Interviewer: This site mixes exposed hydrophobic side chains with charged ones, so a binder has to cover the former without stranding the latter. The target is a histidine kinase/HSP90-like ATPase domain-containing protein from Pedobacter.

Target sequence: MTTIKNIHPLSAVVLFDLLKREFPDYINTKLDAMLNIDFVHVYNEINVLFPDIIAGTALTISVSDQEITITDNGPDNDFKTALLEEHLTNFIQMKAG

Starting minibinder, which carries all the mutations: SLSREEEEEEEARNYRELRAIQRRLRRAVRLLREGRDPRRTIREGLETIRELERRVRSGVFRGPRLELLVLIAEFYAREVRRLRREIEREEGS

Backbone model:
């Protein structure tokens, strides 16, 4: 779980729109890949899915006026989502910082 | 056991080799989706899949970079096989 200060602040709606527009190209460039990236926005949460490589929701973003929290939904000791969480964190820090 | 420098060199080599395999499979998927030279692309793709399987079986993969790279390569391997089946279905009708 990673917590970022929400300095702007970014609302969940604004962050959701930013993610849909920009994150797929960002992450595919970092991974040298052409993966499908899906986003589901519910209230103040955004679910991030990598359906080509991971079953179910890989990462969950919770947005408040104070903080943005990224949760890794992978099983314990599963390292495959750790790099995805790092890239998502870096992307959000560029937009929220 | 290996020294730290030898371990780092082996990890870097494993990463480069897996990344080369992943790029070849990604290219194969792109060409098959475009319908370009499907028989050669399938043949070369299947050979690359066998290389991936050999490397995965014999290699020691540690950390999120290698694990994720393997997942992506395995996705493209599955996609090559799926596209091959789709092409064979169209030709067999």
């Amino acid at each position: 779980m990673t917590t970022i200060k929400n300095i702007h602040p970014l609302s969940a709606v604004v962050l959701f729109d930013l993610l849909k527009r920009e994150f797929p190209d960002y992450i595919n460039t970092k991974l040298d890949a052409m993966l499908n990236i899906d986003f589901v926005h519910v209230y103040n949460e955004i679910n991030v899915l990598f359906p080509d490589i991971i079953a179910g929701t890989a990462l969950t973003i919770s947005v408040s006026d104070q903080e943005i929290t990224i949760t890794d939904n992978g099983p314990d000791n599963d390292f495959k989502t750790a790099l995805l969480e790092e890239h998502l964190t870096n992307f959000i820090q560029m937009k929220a910082g | 056991s290996l020294s730290r420098e030898e371990e780092e060199e082996e990890e870097a080599r494993n990463y480069r080799e897996l990344r080369a395999i992943q790029r070849r499979l990604r290219r194969a998927v792109r060409l098959l989706r475009e319908g370009r030279d499907p028989r050669r692309t399938i043949r070369e793709g299947l050979e690359t899949i066998r290389e991936l399987e050999r490397r995965v079986r014999s290699g020691v993969f540690r950390g999120p970079r290698l694990e994720l790279l393997v997942l992506i390569a395995e996705f493209y391997a599955r996609e090559v096989r799926r596209l091959r089946r789709e092409i064979e279905r169209e030709e067999g009708s």

How do they meet?

Designer: All structures and outcomes here are computed predictions, not laboratory measurements. Binder helix 1 faces the target loop from D32 to M34. Helix 3 lies across target L31, L35, D52, I53 and the stretch from D78 to L84.

Interviewer: Are R19M, E67W and I72L likely to make it stickier?

Designer: No, likely far less sticky. R19M removes a helix 1 salt bridge to target D32. In helix 3, E67W puts a bulky ring near target D78, and I72L reshapes a side chain touching target L31 and L35. No reliable pose emerges, so the cause stays open.

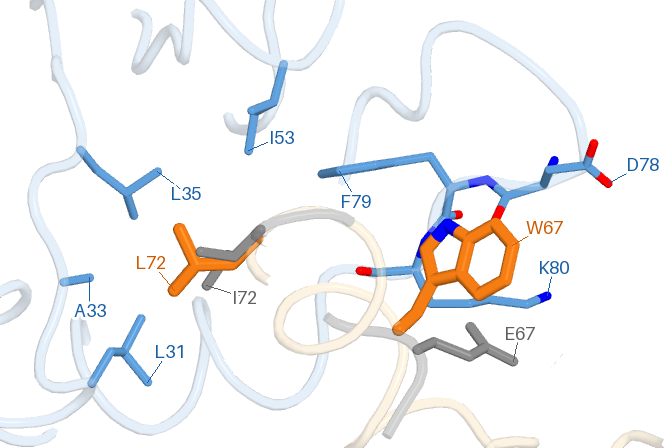
I72L and E67W near target L35, I53 and D78, with old side chains gray, new ones orange and target residues blue. Throughout, dashed lines are the polar contacts of just the one model drawn; the text follows the consensus of the predictions, so the two can differ.

Interviewer: I'm considering ordering R19Q, R23N and Y76I. Better or worse than the start?

Designer: Predicted binding is far worse, and the placement is uncertain. Both arginines form salt bridges to target D32, which neutral amides cannot. Isoleucine also lacks the hydroxyl that lets Y76, in helix 3, hydrogen-bond to target M34's backbone.

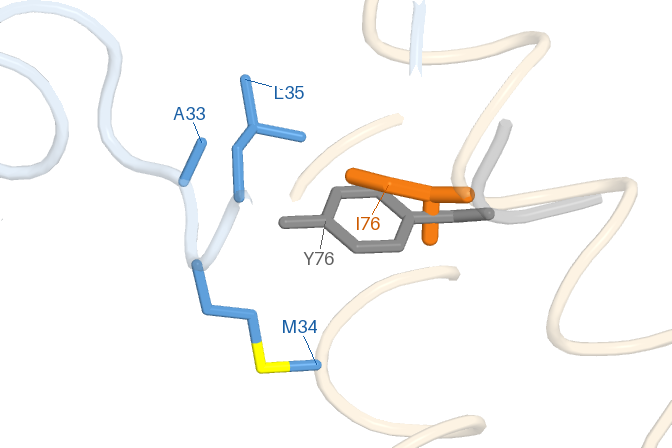
Y76I, laid onto the earlier pose, beside target A33, M34 and L35.

Interviewer: Do Q22K, L69N and S93Q favour binding or disfavour it?

Designer: They favour it in the prediction, making this the best design so far. In helix 1, Q22 hydrogen-bonds to target D32's backbone; lysine keeps that bond, rests against D32 and also reaches target L31's backbone. N69 only grazes that leucine and Q93 makes no lasting contact, so lysine is the plausible, unproven contributor.

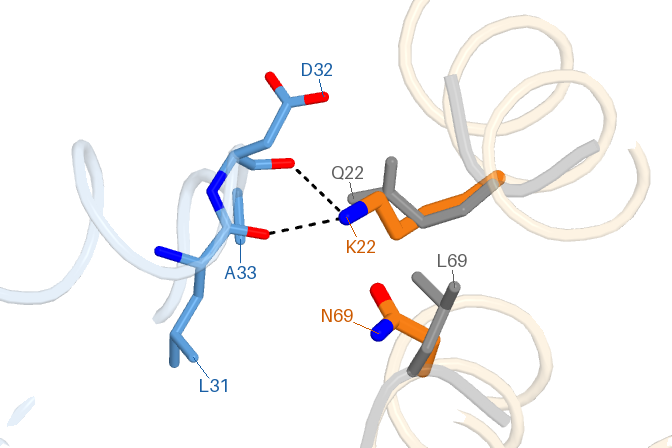
Q22K and L69N beside target L31, D32 and A33.

Interviewer: Building on that, do E67D and I72V hurt?

Designer: Yes, they hurt predicted binding. Both shorten helix 3 side chains. E67 leans on target K80, and I72 fits among target L31, A33, L35 and I53. Their replacements only brush the surface, suggesting that reach matters.

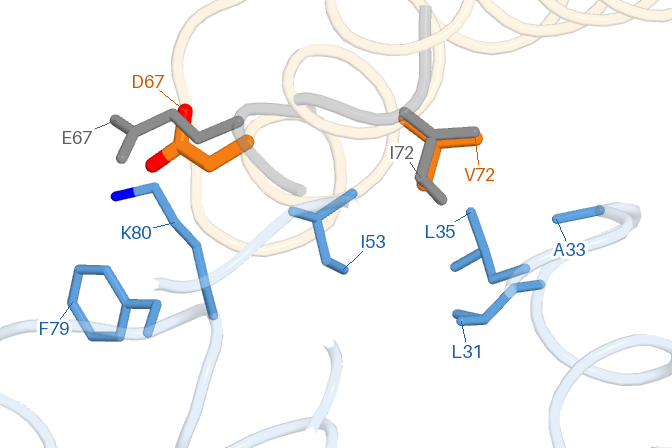
I72V and E67D with target L35, I53 and K80.

Interviewer: Rate K22H, R26F and N69D: helps, hurts or neutral?

Designer: Hurts badly, as modelled. Histidine loses the bond to target L31's backbone. Phenylalanine, in helix 1, touches target A33 and M34 but surrenders arginine's hydrogen bond and salt bridge with D32. D69 loses a faint contact. The hold on this loop probably suffers.

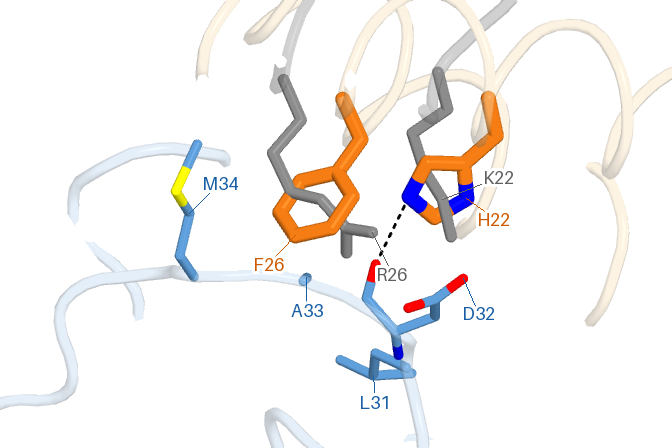
R26F and K22H against target L31 through M34.

Interviewer: Would R26M and F75Y make it stickier?

Designer: Yes, likely stickier, and this becomes the best design so far. Methionine gives up arginine's polar bonds but lies along target D32, A33 and M34, perhaps because a flexible nonpolar chain follows the loop well. In helix 3, Y75 keeps phenylalanine's contacts with target L35 and D52. Neither mutation is tested alone.

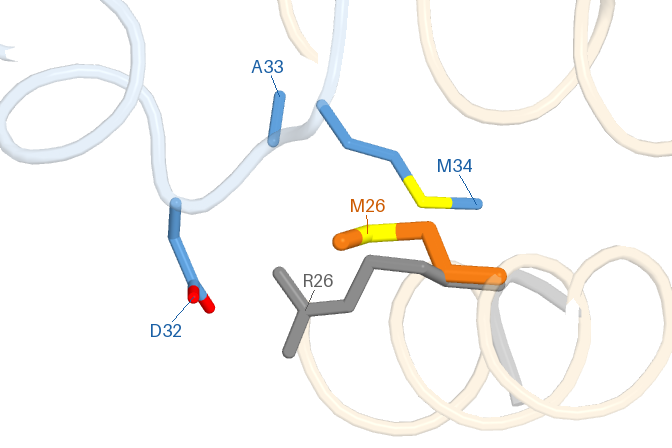
R26M beside target D32, A33 and M34.

Interviewer: Would ordering L31E, I49A and G63S get me a better or worse binder?

Designer: Better; predicted binding improves, so these carry forward too. Binder positions 31 and 49, in helices 1 and 2, are off the interface, and loop residue 63 loses a glancing touch on target F79. Binder K22 gains a salt bridge to target D32, and L68 trades target L83 for K80. The mutated residues' own contacts don't explain the gain.

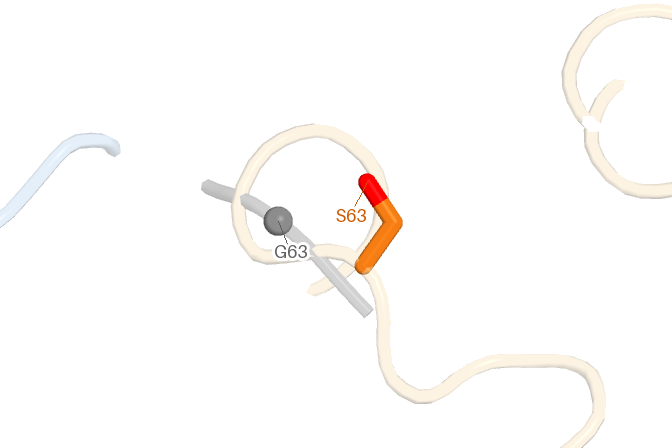
G63S, with the old binder laid onto the new pose and no target residue close enough to draw.

Interviewer: Which way do R33K and E67D push binding?

Designer: The prediction disfavours them. E67 by now has a salt bridge with target K80, despite sitting near the like-charged D78. Aspartate keeps the charge but loses contact, presumably falling short. In helix 1, K33 drops arginine's light touch on target M34.

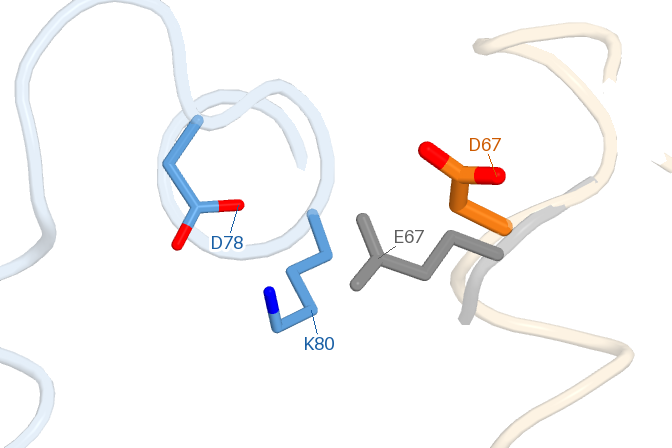
E67D with target D78 and K80.

Interviewer: Do K22M, V60A and E67A hurt?

Designer: Yes, predicted binding falls steeply. Methionine still lies against target D32 but cannot make lysine's salt bridge or backbone hydrogen bonds. Alanine at 67 abandons target K80, while loop position 60 stays off the interface. Losing polar anchors on both helices is the likely cost.

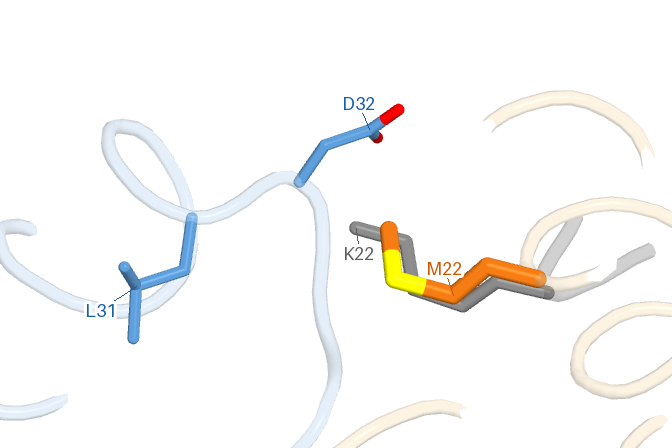
K22M beside target L31 and D32.

Interviewer: How do you rate M26Y with E67D?

Designer: Very harmful to predicted binding. Of methionine's three target partners, tyrosine keeps only M34, and binder K22 loses its salt bridge. A rigid ring may suit this loop poorly, though D67 also loses target K80.

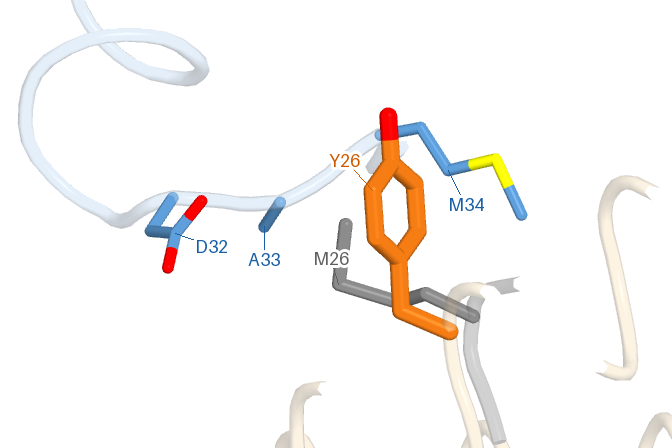
M26Y beside target D32, A33 and M34.

Interviewer: Is it likely stickier with R33W and Y75Q?

Designer: No, likely less sticky. Glutamine stays against target D52 but loses L35, which the aromatic ring covers. W33 finds no lasting partner in place of arginine's brush with target M34, and binder K22, E67 and L68 each lose a contact.

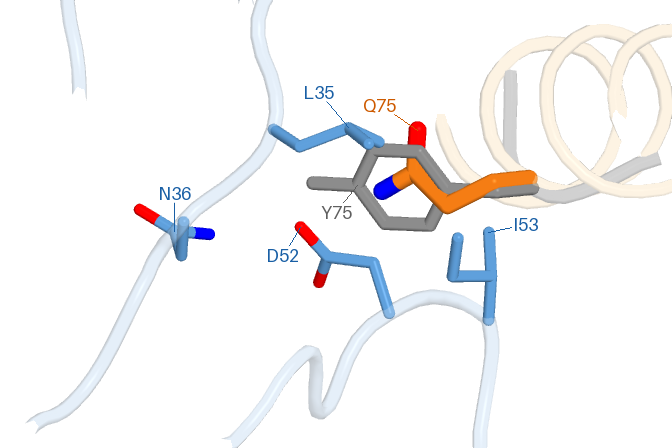
Y75Q with target L35, D52 and I53.

Interviewer: Suppose I order D37Q with Y75G. Better or worse?

Designer: Far worse, by prediction. Loop position 37 is away from the target either way. Glycine leaves no side chain for target L35 and D52 and may destabilize helix 3. Across the interface, binder K22 lets go of target D32.

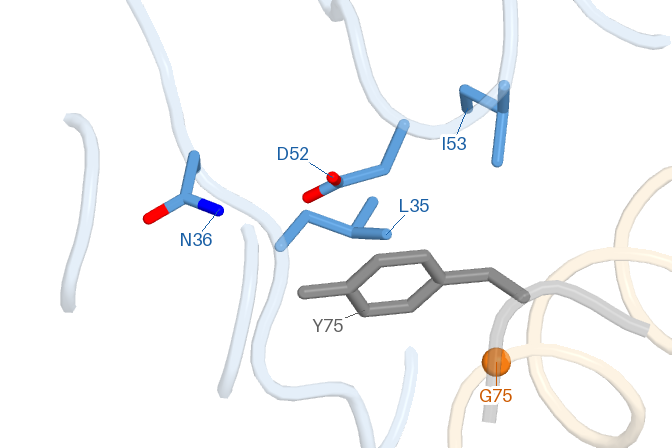
Y75G with target L35, D52 and I53.

Interviewer: Do E67Y and Y75K favour binding?

Designer: They strongly disfavour it in the model. K75 gains a salt bridge to target D52 but leaves L35, and binder R78 loses its hydrogen bond to D52's backbone. Y67 touches target K80 without pairing charges. A new salt bridge apparently cannot repay those losses.

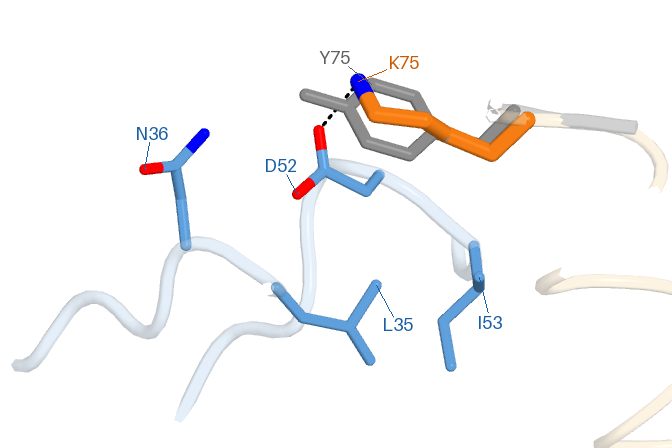
Y75K with target L35, N36 and D52.

Interviewer: Is there any harm in M26F, L71F and Y75R?

Designer: Yes, great harm to predicted binding. Rings replace methionine on the target's D32 loop and leucine against its I53 and K80, while arginine replaces the ring over L35. Crowding is conceivable, but there is no dependable pose to inspect.

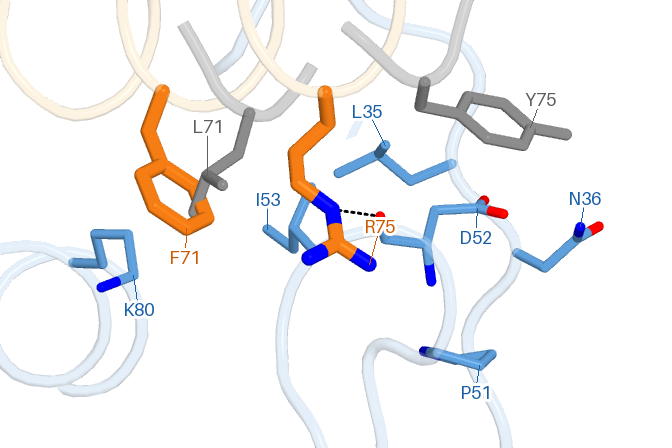
Y75R and L71F with target L35, D52, I53 and K80.

Interviewer: Your rating for R30I, I72Y and Y75R?

Designer: They hurt predicted binding severely, again leaving the pose unresolved. R30, in helix 1, only skims target M34. Tyrosine may be too large for isoleucine's place among target A33, L35 and I53, and position 75 again loses its ring.

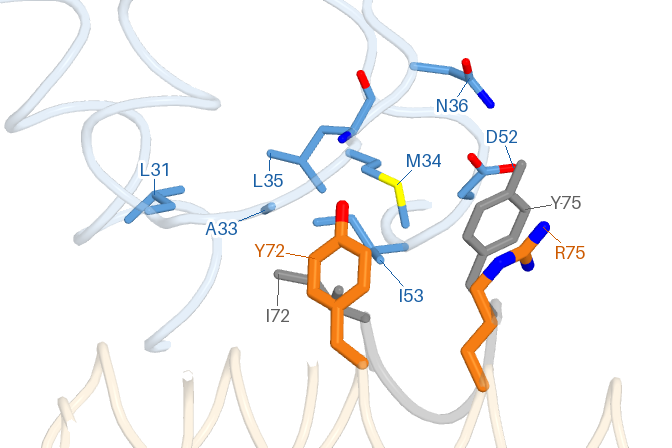
I72Y and Y75R with target A33, L35, D52 and I53.

Interviewer: Should V29L and E67K make it stickier?

Designer: No, likely less sticky. In helix 1, leucine touches target M34 as valine does, though binder M26 slips off D32. K67 trades target K80 for F79. Reversing the charge might seem to suit target D78, but no salt bridge appears.

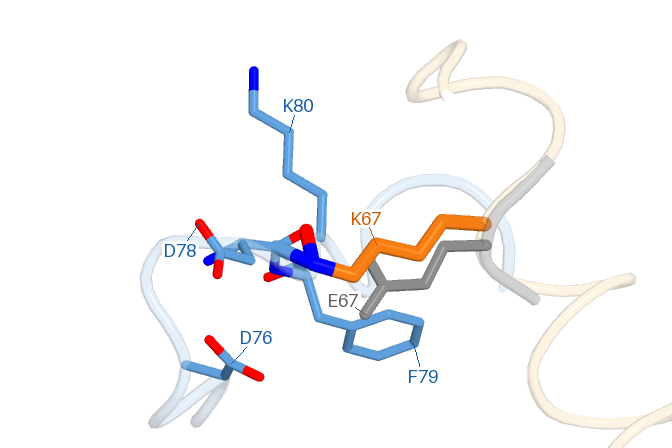
E67K with target D78, F79 and K80.

Interviewer: And an order for R30I, P64L and E67Y: better or worse?

Designer: Worse; predicted binding drops. I30 settles against target M34, but binder Y76 stops packing there. At the start of helix 3, leucine keeps proline's contact with target F79. Y67 again forfeits the salt bridge to target K80, a plausible cost.

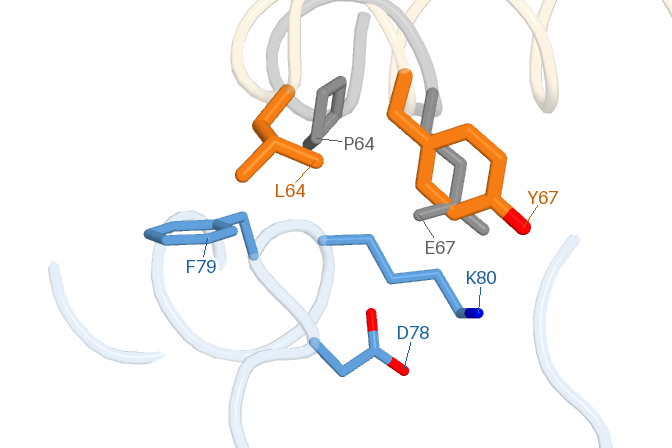
E67Y and P64L with target D78, F79 and K80.

Interviewer: Do R23A, I72V and Y76F favour or disfavour binding?

Designer: They heavily disfavour it, as computed. Alanine removes a salt bridge to target D32, and binder K22's goes too. Valine loses target A33. Phenylalanine still touches target M34 but has no hydroxyl for its backbone. All three plausibly loosen the same loop.

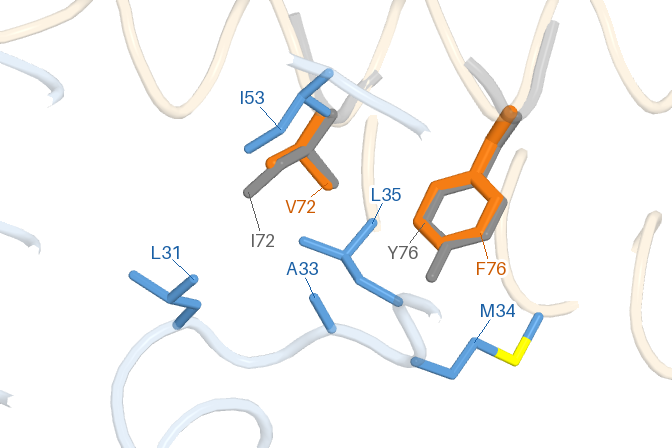
I72V and Y76F with target A33, M34, L35 and I53.

Interviewer: Which design comes out best overall?

Designer: The one carrying Q22K, R26M, L31E, I49A, G63S, L69N, F75Y and S93Q. It is predicted to bind far better than the start, with a confidently modelled interface.

Its sequence: SLSREEEEEEEARNYRELRAIKRRLMRAVRELREGRDPRRTIREGLETARELERRVRSGVFRSPRLELNVLIAEYYAREVRRLRREIEREEGQ

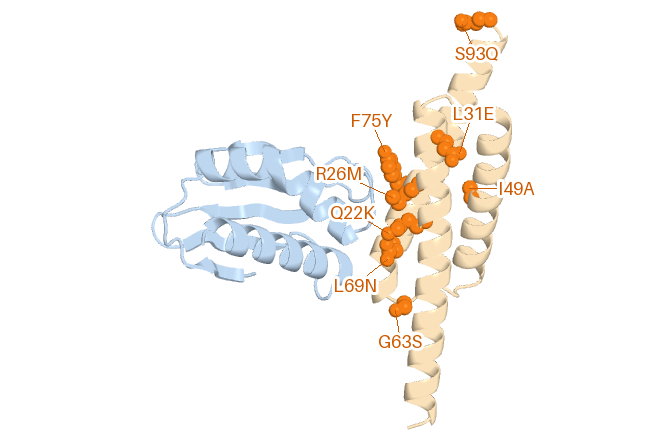
The final complex, target pale blue and binder pale orange, with side chains that differ from the start as orange spheres.

Interviewer: So what does this target want?

Designer: The predictions favour gripping its D32 loop with positive side chains at binder 22 and 23, flexible methionine at 26, and tyrosine at 76 for target M34's backbone. Along binder helix 3, they favour glutamate at 67 for target K80, aliphatic L68, L71 and I72 over the hydrophobic patch, and an aromatic ring at 75 spanning target L35 and D52. Binder V29, P64 and R78 add contacts with target M34, F79 and D52's backbone, respectively.

Since the mutations come in groups, individual preferences are inferences. Still, the predictions argue against rings at 26, resizing 72, shortening or removing the acid at 67, dropping the hydroxyl at 76, and giving up the ring at 75, even for a salt bridge.